Changing a nanobody one residue at a time against a cyclophilin-like protein

The surface covered by this nanobody was a patch of strands and neighboring loops on a cyclophilin-like domain-containing protein from Thalassospira marina. The sequence used may represent just one domain of that protein. All structures and outcomes here were computed rather than measured, so every effect on binding is a prediction.

Target sequence: MGATVMKVSLLFDDDSVQFALPDNPTARDLLALVPFDVHITDFGQREAIGFLPRPLAVSGPLTKDLSIGDLAYFPKGPYLSVFHNDQRPIIPTSGAIIVGRAICGLKNLAFYDGVSATMMPAVISPKQPSNHRPFAEAV

Starting nanobody sequence: EVQLVESGGGLVQAGGSLRLSCVASGIISRNSIRAWYRQPPGNERDWVATIIKRVTAYADSVKGRFTVSRDNAKNTLYLQMNSLEPEDTATYYCWDLFGEIWGQGTLVTVSS

The two are predicted to dock like this:
């Protein structure tokens, strides 16, 4: 049986980043918190950092083994972070909990600093019953 | 290495104001993530406020009353506390994420 994949999307104006969430208590708490607005701040041109409306539940071991595309929660900030470039990381020894992994749109994060975004449940683009194509597709 | 020293705590009447300072002994901390935490008597250490670069965040219980700021020339983090309530009574700690160090704490007592 295919397990239900928990997903969230980080929405900017015309761009988005989609994440698949692992099944752990901290990731489940993130999913329970969406939707929320988040102010995205670039840090070191390697990670996008955002604050949550409240801290997440912390359960299980913390890790320093973070990779490009990981959505990581740092309880000792607290803050949420996405690594989008393979630069030398500054990872606190207390570590982070991986609460997601980017599955599309990751490179969009390189272009945003000091902007507001919205974290949303992943079923964001419902298929309309309309069979008509947008005018733009006619070209 | 970074070493943090808090000061400015004391006894204050409800409705009053205090400004806490946290002096860091390191230039590296200028871009670090810094936070204020507090530990009420007999309770766990609770998050109060965080600053990353110029962006700040606050716990709901202090939003609108407390302001975190930093002076990089003096390697100092500030917490301006206004409209203090008895529930704000706690030992206040400075935290530097990249140095992974706490300060020694400064006691704030708000009398009713």
């Amino acid at each position: 049986m295919g397990a239900t994949v928990m997903k969230v999307s980080l929405l900017f104006d015309d761009d988005s980043v989609q994440f698949a969430l692992p099944d752990n208590p901290t990731a489940r708490d993130l999913l329970a918190l969406v939707p929320f607005d988040v102010h995205i701040t670039d840090f070191g041109q390697r990670e996008a950092i955002g604050f949550l409306p409240r801290p997440l539940a912390v359960s299980g071991p913390l890790t320093k083994d973070l990779s490009i595309g990981d959505l990581a929660y740092f309880p000792k900030g607290p803050y949420l972070s996405v690594f989008h470039n393979d630069q030398r990381p500054i990872i606190p020894t207390s570590g982070a909990i991986i609460v997601g992994r980017a599955i599309c749109g990751l490179k969009n994060l390189a272009f945003y600093d000091g902007v507001s975004a919205t974290m949303m449940p992943a079923v964001i683009s419902p298929k309309q019953p309309s069979n008509h194509r947008p005018f733009a597709e006619a070209v | 290495e970074v070493q943090l020293v808090e000061s400015g705590g004391g006894l204050v009447q409800a409705g009053g104001s205090l400004r806490l300072s946290c002096v860091a002994s390191g230039i590296i901390s200028r871009n670090s993530i810094r936070a204020w935490y507090r530990q009420p008597p007999g309770n766990e250490r609770d998050w109060v406020a965080t600053i990353i670069k110029r962006v700040t965040a606050y716990a709901d219980s202090v939003k609108g009353r407390f302001t975190v700021s930093r002076d990089n020339a003096k390697n100092t983090l500030y917490l301006q506390m206004n409209s203090l309530e008895p529930e704000d009574t706690a030992t206040y700690y400075c935290w530097d994420l990249f140095g992974e160090i706490w300060g020694q704490g400064t006691l704030v007592t708000v009398s009713s």

Residues are numbered sequentially along each chain, without an antibody numbering scheme. Each mutant was compared with the parent sequence, meaning the best design up to that point.

Ile52Leu, in the nanobody's CDR2, was predicted to stabilize the complex. The starting design had no reliable modelled placement on the target, whereas the mutant settled with Leu52 against the target's Thr41, Ile49 and Phe51. Leucine is as large and hydrophobic as isoleucine but branches one carbon farther from the backbone, which may have suited this largely nonpolar strip. With no earlier pose to compare, that remains an inference. The mutant became the parent sequence.

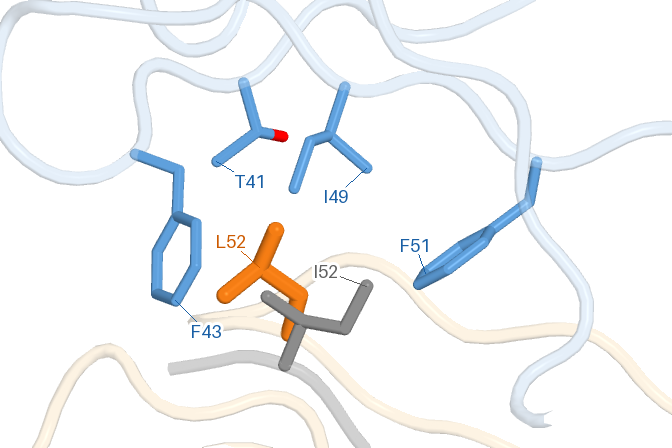
Ile52Leu beside target Thr41, Phe43, Ile49 and Phe51, with the old side chain in gray, the new one in orange and the target's residues in blue. These views use one predicted model apiece and draw its polar contacts as dashes; the text counts only contacts that most of the models share.

Leu97Met, in CDR3, left the modelled interface about as good as before. Leu97 had rested on the target's Phe43 and Pro92, and methionine kept both contacts while also reaching Tyr79. A flexible hydrophobic chain of similar volume seemed an acceptable substitute, but the extra contact brought no clear benefit, and leucine stayed.

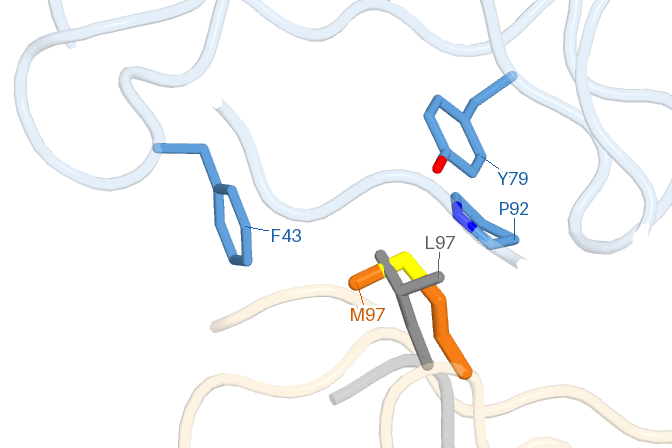
Leu97Met with target Phe43, Tyr79 and Pro92.

The CDR1 change Asn31Gly was neither favored nor disfavored by the calculation. Asparagine only grazed the target's Phe43, and the same was true of glycine. The amide side chain apparently contributed little, and the change was not adopted.

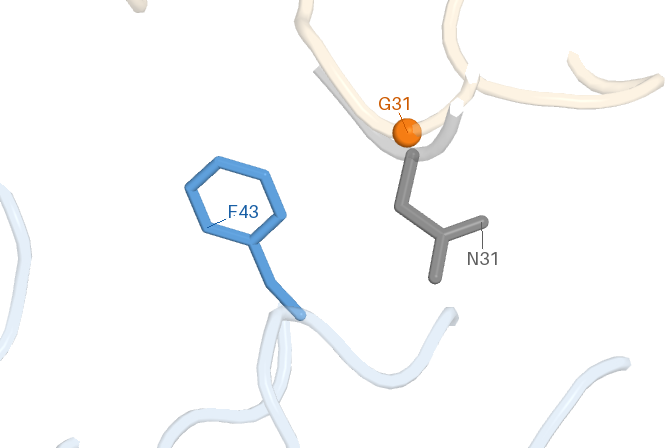
Asn31Gly with target Phe43.

With Phe98Leu, in CDR3, the modelled interface improved. Phenylalanine had leaned on the target's Ile90, while leucine touched both Ile90 and Phe43. The smaller, branched side chain may have fitted between these hydrophobic residues more easily than a rigid ring. Leu98 was carried forward.

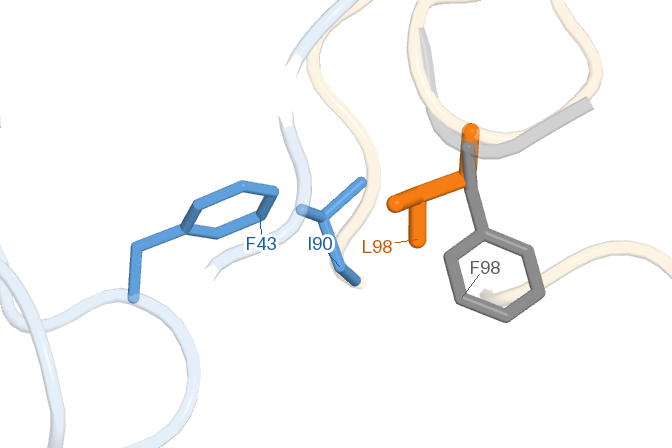
Phe98Leu with target Phe43 and Ile90.

Asn31Asp was favored by the calculation. Like asparagine, aspartate made only marginal contact with the target's Phe43, so the contacts did not explain the gain. The change added a negative charge with almost no difference in shape, and a longer-range electrostatic effect is possible but unproven. Asp31 joined the parent sequence.

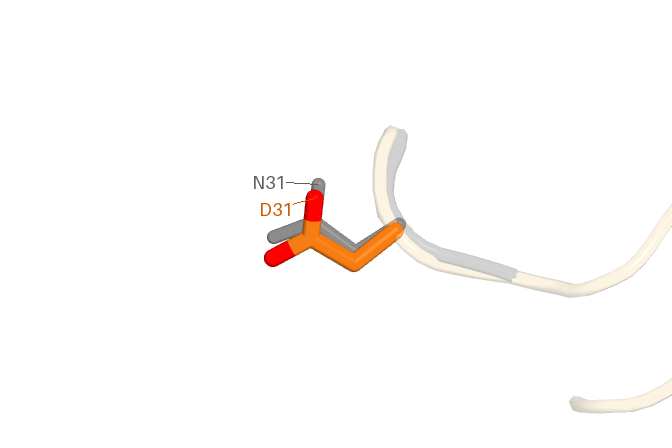
Asn31Asp, with no target residue near enough to be drawn.

Asp31Tyr was predicted to destabilize the complex. Despite its large ring, tyrosine merely brushed the target's Phe43, as aspartate had. It gave up the charge without finding a new surface to cover, though the contacts again offered no clear cause. Aspartate was retained.

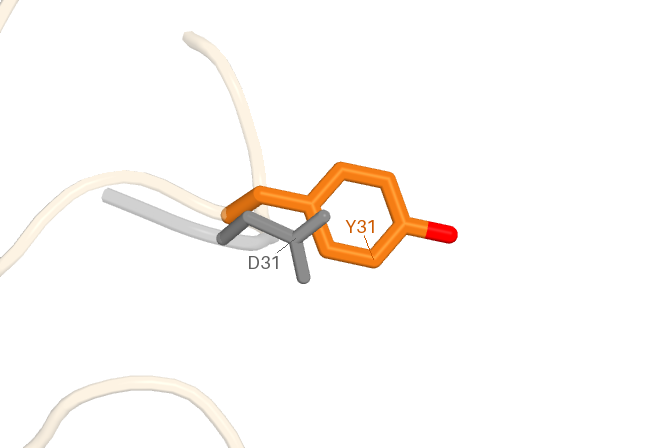
Asp31Tyr, with no target residue within drawing range.

Back in CDR3, Glu100Asp improved the modelled interface. Glutamate had lain against the target's Pro92 and Thr93 and formed a hydrogen bond to the Thr93 backbone. Aspartate preserved all of this and added a salt bridge with Lys76 and a further hydrogen bond to Thr93. Since the charge was unchanged, the likely reason was geometry: a chain shorter by one methylene placed the carboxylate where it could serve both partners. The parent sequence took on Asp100.

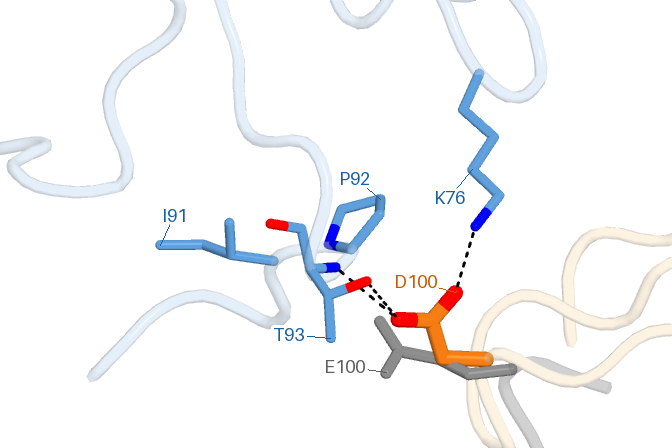
Glu100Asp with target Lys76, Ile91, Pro92 and Thr93.

The calculation disfavored Leu97Asp. In the parent sequence as it then stood, Leu97 contacted the target's Phe43, Tyr79, Ile90 and Pro92. Aspartate stayed against Tyr79 and Pro92 and formed a hydrogen bond to Tyr79, but it lost Phe43 and Ile90. Elsewhere in the nanobody, Asp31 gained contact with Phe43, while Asp100 lost its hydrogen bond to the Thr93 backbone. The new polar contact probably could not repay the cost of putting a charge in a hydrophobic site. Leucine remained.

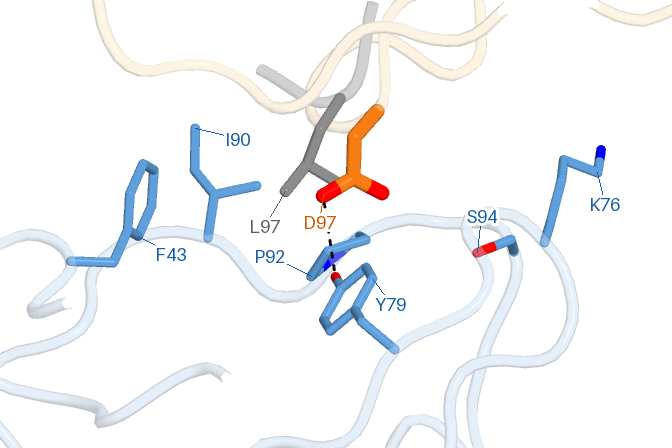
Leu97Asp with target Phe43, Lys76, Tyr79, Ile90, Pro92 and Ser94.

Thr50Gly, in CDR2, was predicted to destabilize the complex severely. Threonine had sat against the target's Phe51 and Gly77, with a hydrogen bond to the Gly77 backbone. With glycine there, the nanobody could no longer be placed on the target with confidence. Threonine offers a methyl group for packing and a hydroxyl for hydrogen bonding, and glycine removed both while making the backbone more flexible. Any of these could have mattered. Thr50 was kept.

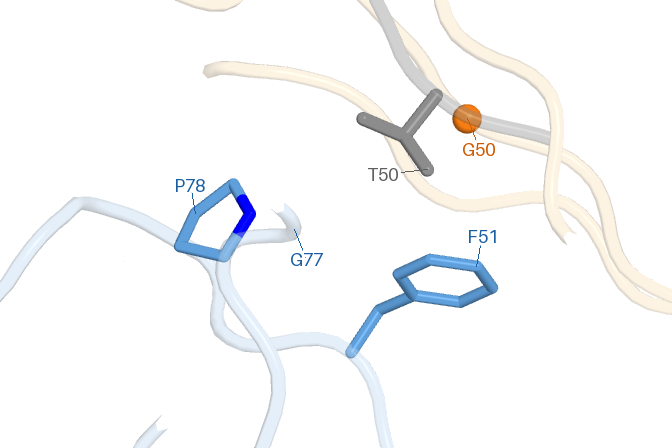
Thr50Gly with target Phe51, Gly77 and Pro78.

When Trp95Asp was introduced in CDR3, the modelled interface deteriorated sharply. The tryptophan had spanned the target's Lys76, Gly77 and Pro92, whereas aspartate offered only a salt bridge with Lys76. The nanobody's Leu97 traded its contacts with Phe43 and Pro92 for Lys76 and Gly77, and Asp100 lost its bond to the Thr93 backbone. This suggested that the broad indole ring both covered the target and held neighboring CDR3 residues in position, jobs that an ion pair could not do. The mutant was discarded.

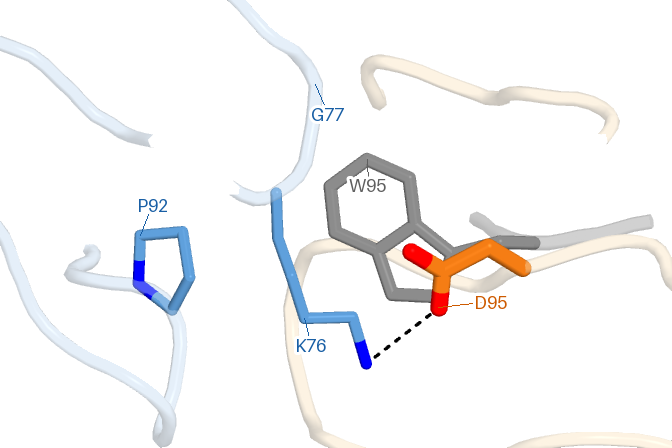
Trp95Asp with target Lys76, Gly77 and Pro92.

Asp100Asn was strongly disfavored by the calculation. Asparagine retained a hydrogen bond to the target's Thr93, but the Lys76 salt bridge, the bond to the Thr93 backbone and the close fit against Pro92 and Thr93 all disappeared. Because the two side chains are nearly the same size, the result pointed to the carboxylate itself. Taken with the glutamate result, it implied that both charge and length counted here. Asp100 stayed.

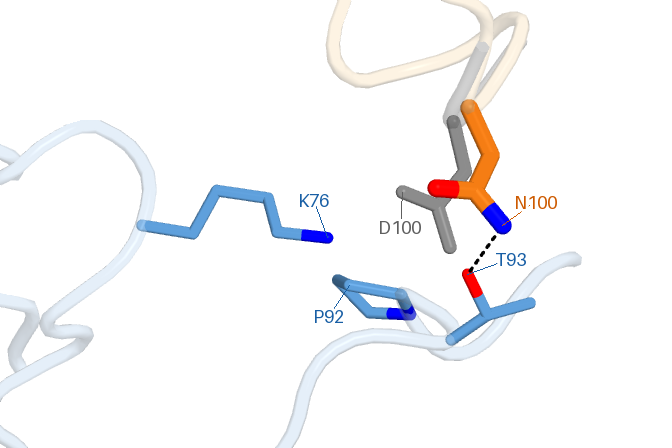
Asp100Asn with target Lys76, Pro92 and Thr93.

Asp31Tyr came up again, now in a parent sequence carrying Asp100, and the modelled interface deteriorated. Both residues once more had only a glancing contact with the target's Phe43. The preference for aspartate therefore held in both backgrounds, still without a direct contact to account for it, and the parent sequence was unchanged.

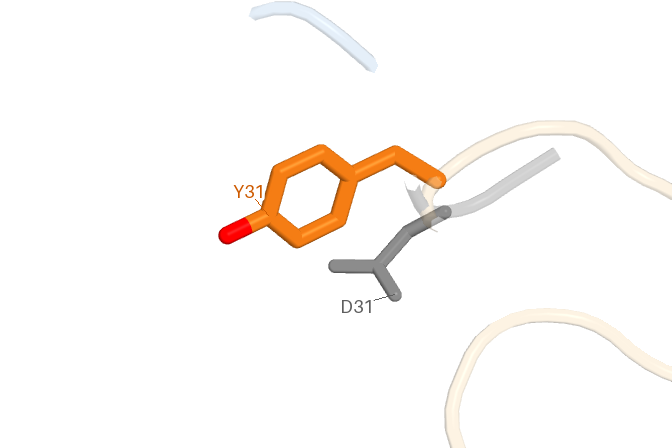
Asp31Tyr in the Asp100 background, with no target residue close enough to show.

For Leu97Tyr, the prediction was a much less stable complex. Tyrosine kept leucine's contacts with the target's Phe43, Tyr79, Ile90 and Pro92 and added a hydrogen bond to the Ile90 backbone. The nanobody's Tyr37 and Asp100 also gained hydrogen bonds, to the backbones of target Pro75 and Ser94 respectively. However, the adjacent Leu98 lost its contact with Phe43. The ring may have crowded the site, and the added hydrogen bonds did not compensate. The change was rejected.

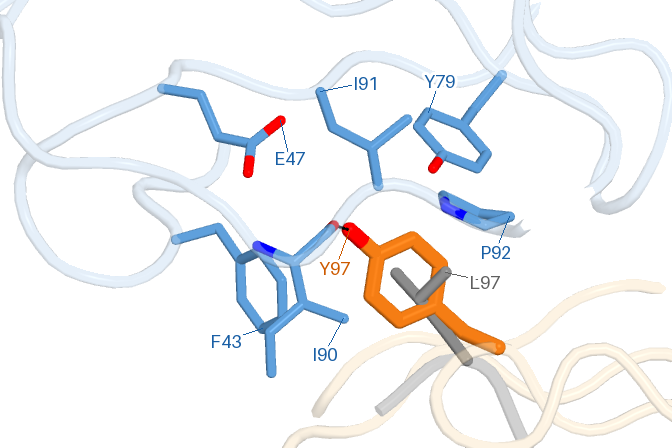
Leu97Tyr with target Phe43, Glu47, Tyr79, Ile90, Ile91 and Pro92.

Leu97Phe was heavily disfavored by the calculation. Phenylalanine touched the same target residues as leucine, and Leu98 again parted from the target's Phe43. As this happened with or without a hydroxyl, the bulk and rigidity of the ring were the likelier problem. That reading also fitted the tolerance for methionine, while aspartate had suggested that the site needed to stay nonpolar. Leu97 was retained.

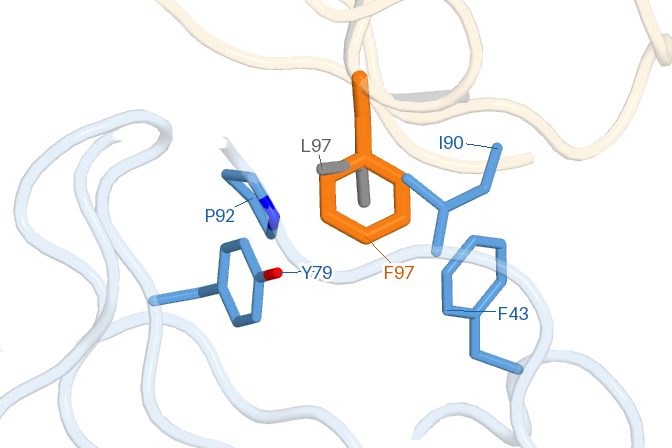
Leu97Phe with target Phe43, Tyr79, Ile90 and Pro92.

Val55Lys, in CDR2, was predicted to destabilize the complex by a large margin. Valine had nestled against the target's His39 and Phe51, while lysine held on to His39 alone and formed no salt bridge. A long, charged chain was presumably a poor replacement for a compact hydrophobic group beside the Phe51 ring. Valine stayed.

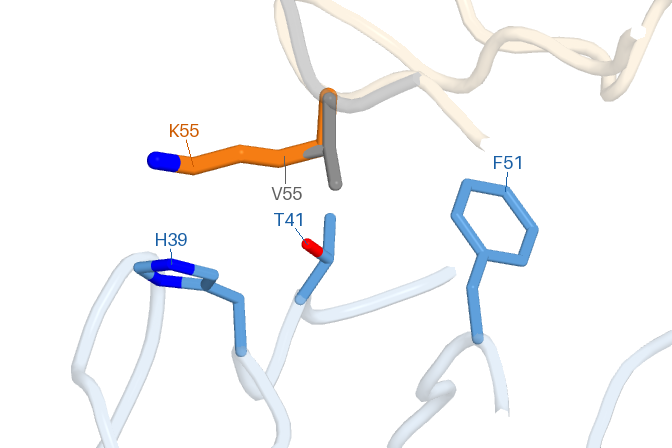
Val55Lys with target His39, Thr41 and Phe51.

The best design overall was Asn31Asp + Ile52Leu + Phe98Leu + Glu100Asp. The calculation favored it far above the starting nanobody, and its interface was predicted with confidence.

Final nanobody sequence: EVQLVESGGGLVQAGGSLRLSCVASGIISRDSIRAWYRQPPGNERDWVATILKRVTAYADSVKGRFTVSRDNAKNTLYLQMNSLEPEDTATYYCWDLLGDIWGQGTLVTVSS

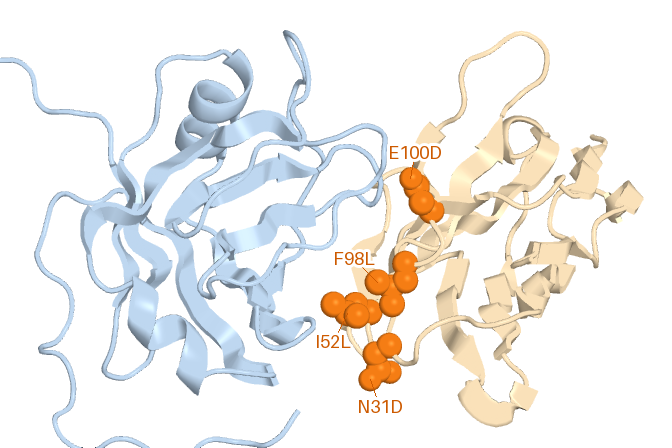
The whole final complex, with the target in pale blue, the nanobody in pale orange and the side chains that differ from the start as orange spheres.

Against this target, the predictions favored nonpolar side chains of moderate size over the hydrophobic surface. In CDR2, that meant Leu52 on the target's Thr41, Phe43, Ile49 and Phe51, and Val55 on His39 and Phe51. In CDR3, Leu97 and Leu98 together covered the patch formed by target Phe43, Tyr79, Ile90 and Pro92, with methionine tolerated at 97. The target's Lys76 and Gly77 loop called for the broad ring of Trp95 and the small hydrogen-bonding side chain of Thr50, while a short acid at 100 linked target Lys76 and Thr93. Aspartate was also preferred at nanobody position 31, for unclear reasons.

Other nanobody residues contributed in the model but were never varied. Tyr37 and Trp47 formed hydrogen bonds to the target's Gly77 backbone, Lys53 paired with target Asp113, and Ile33, Ala57 and Trp102 added packing.

The predictions argued against aromatic rings at nanobody positions 97 and 98, tyrosine at 31, charged replacements for Val55, Trp95 or Leu97, glycine at 50 and loss of the charge at 100. A new hydrogen bond or salt bridge was favored only where the existing hydrophobic packing survived.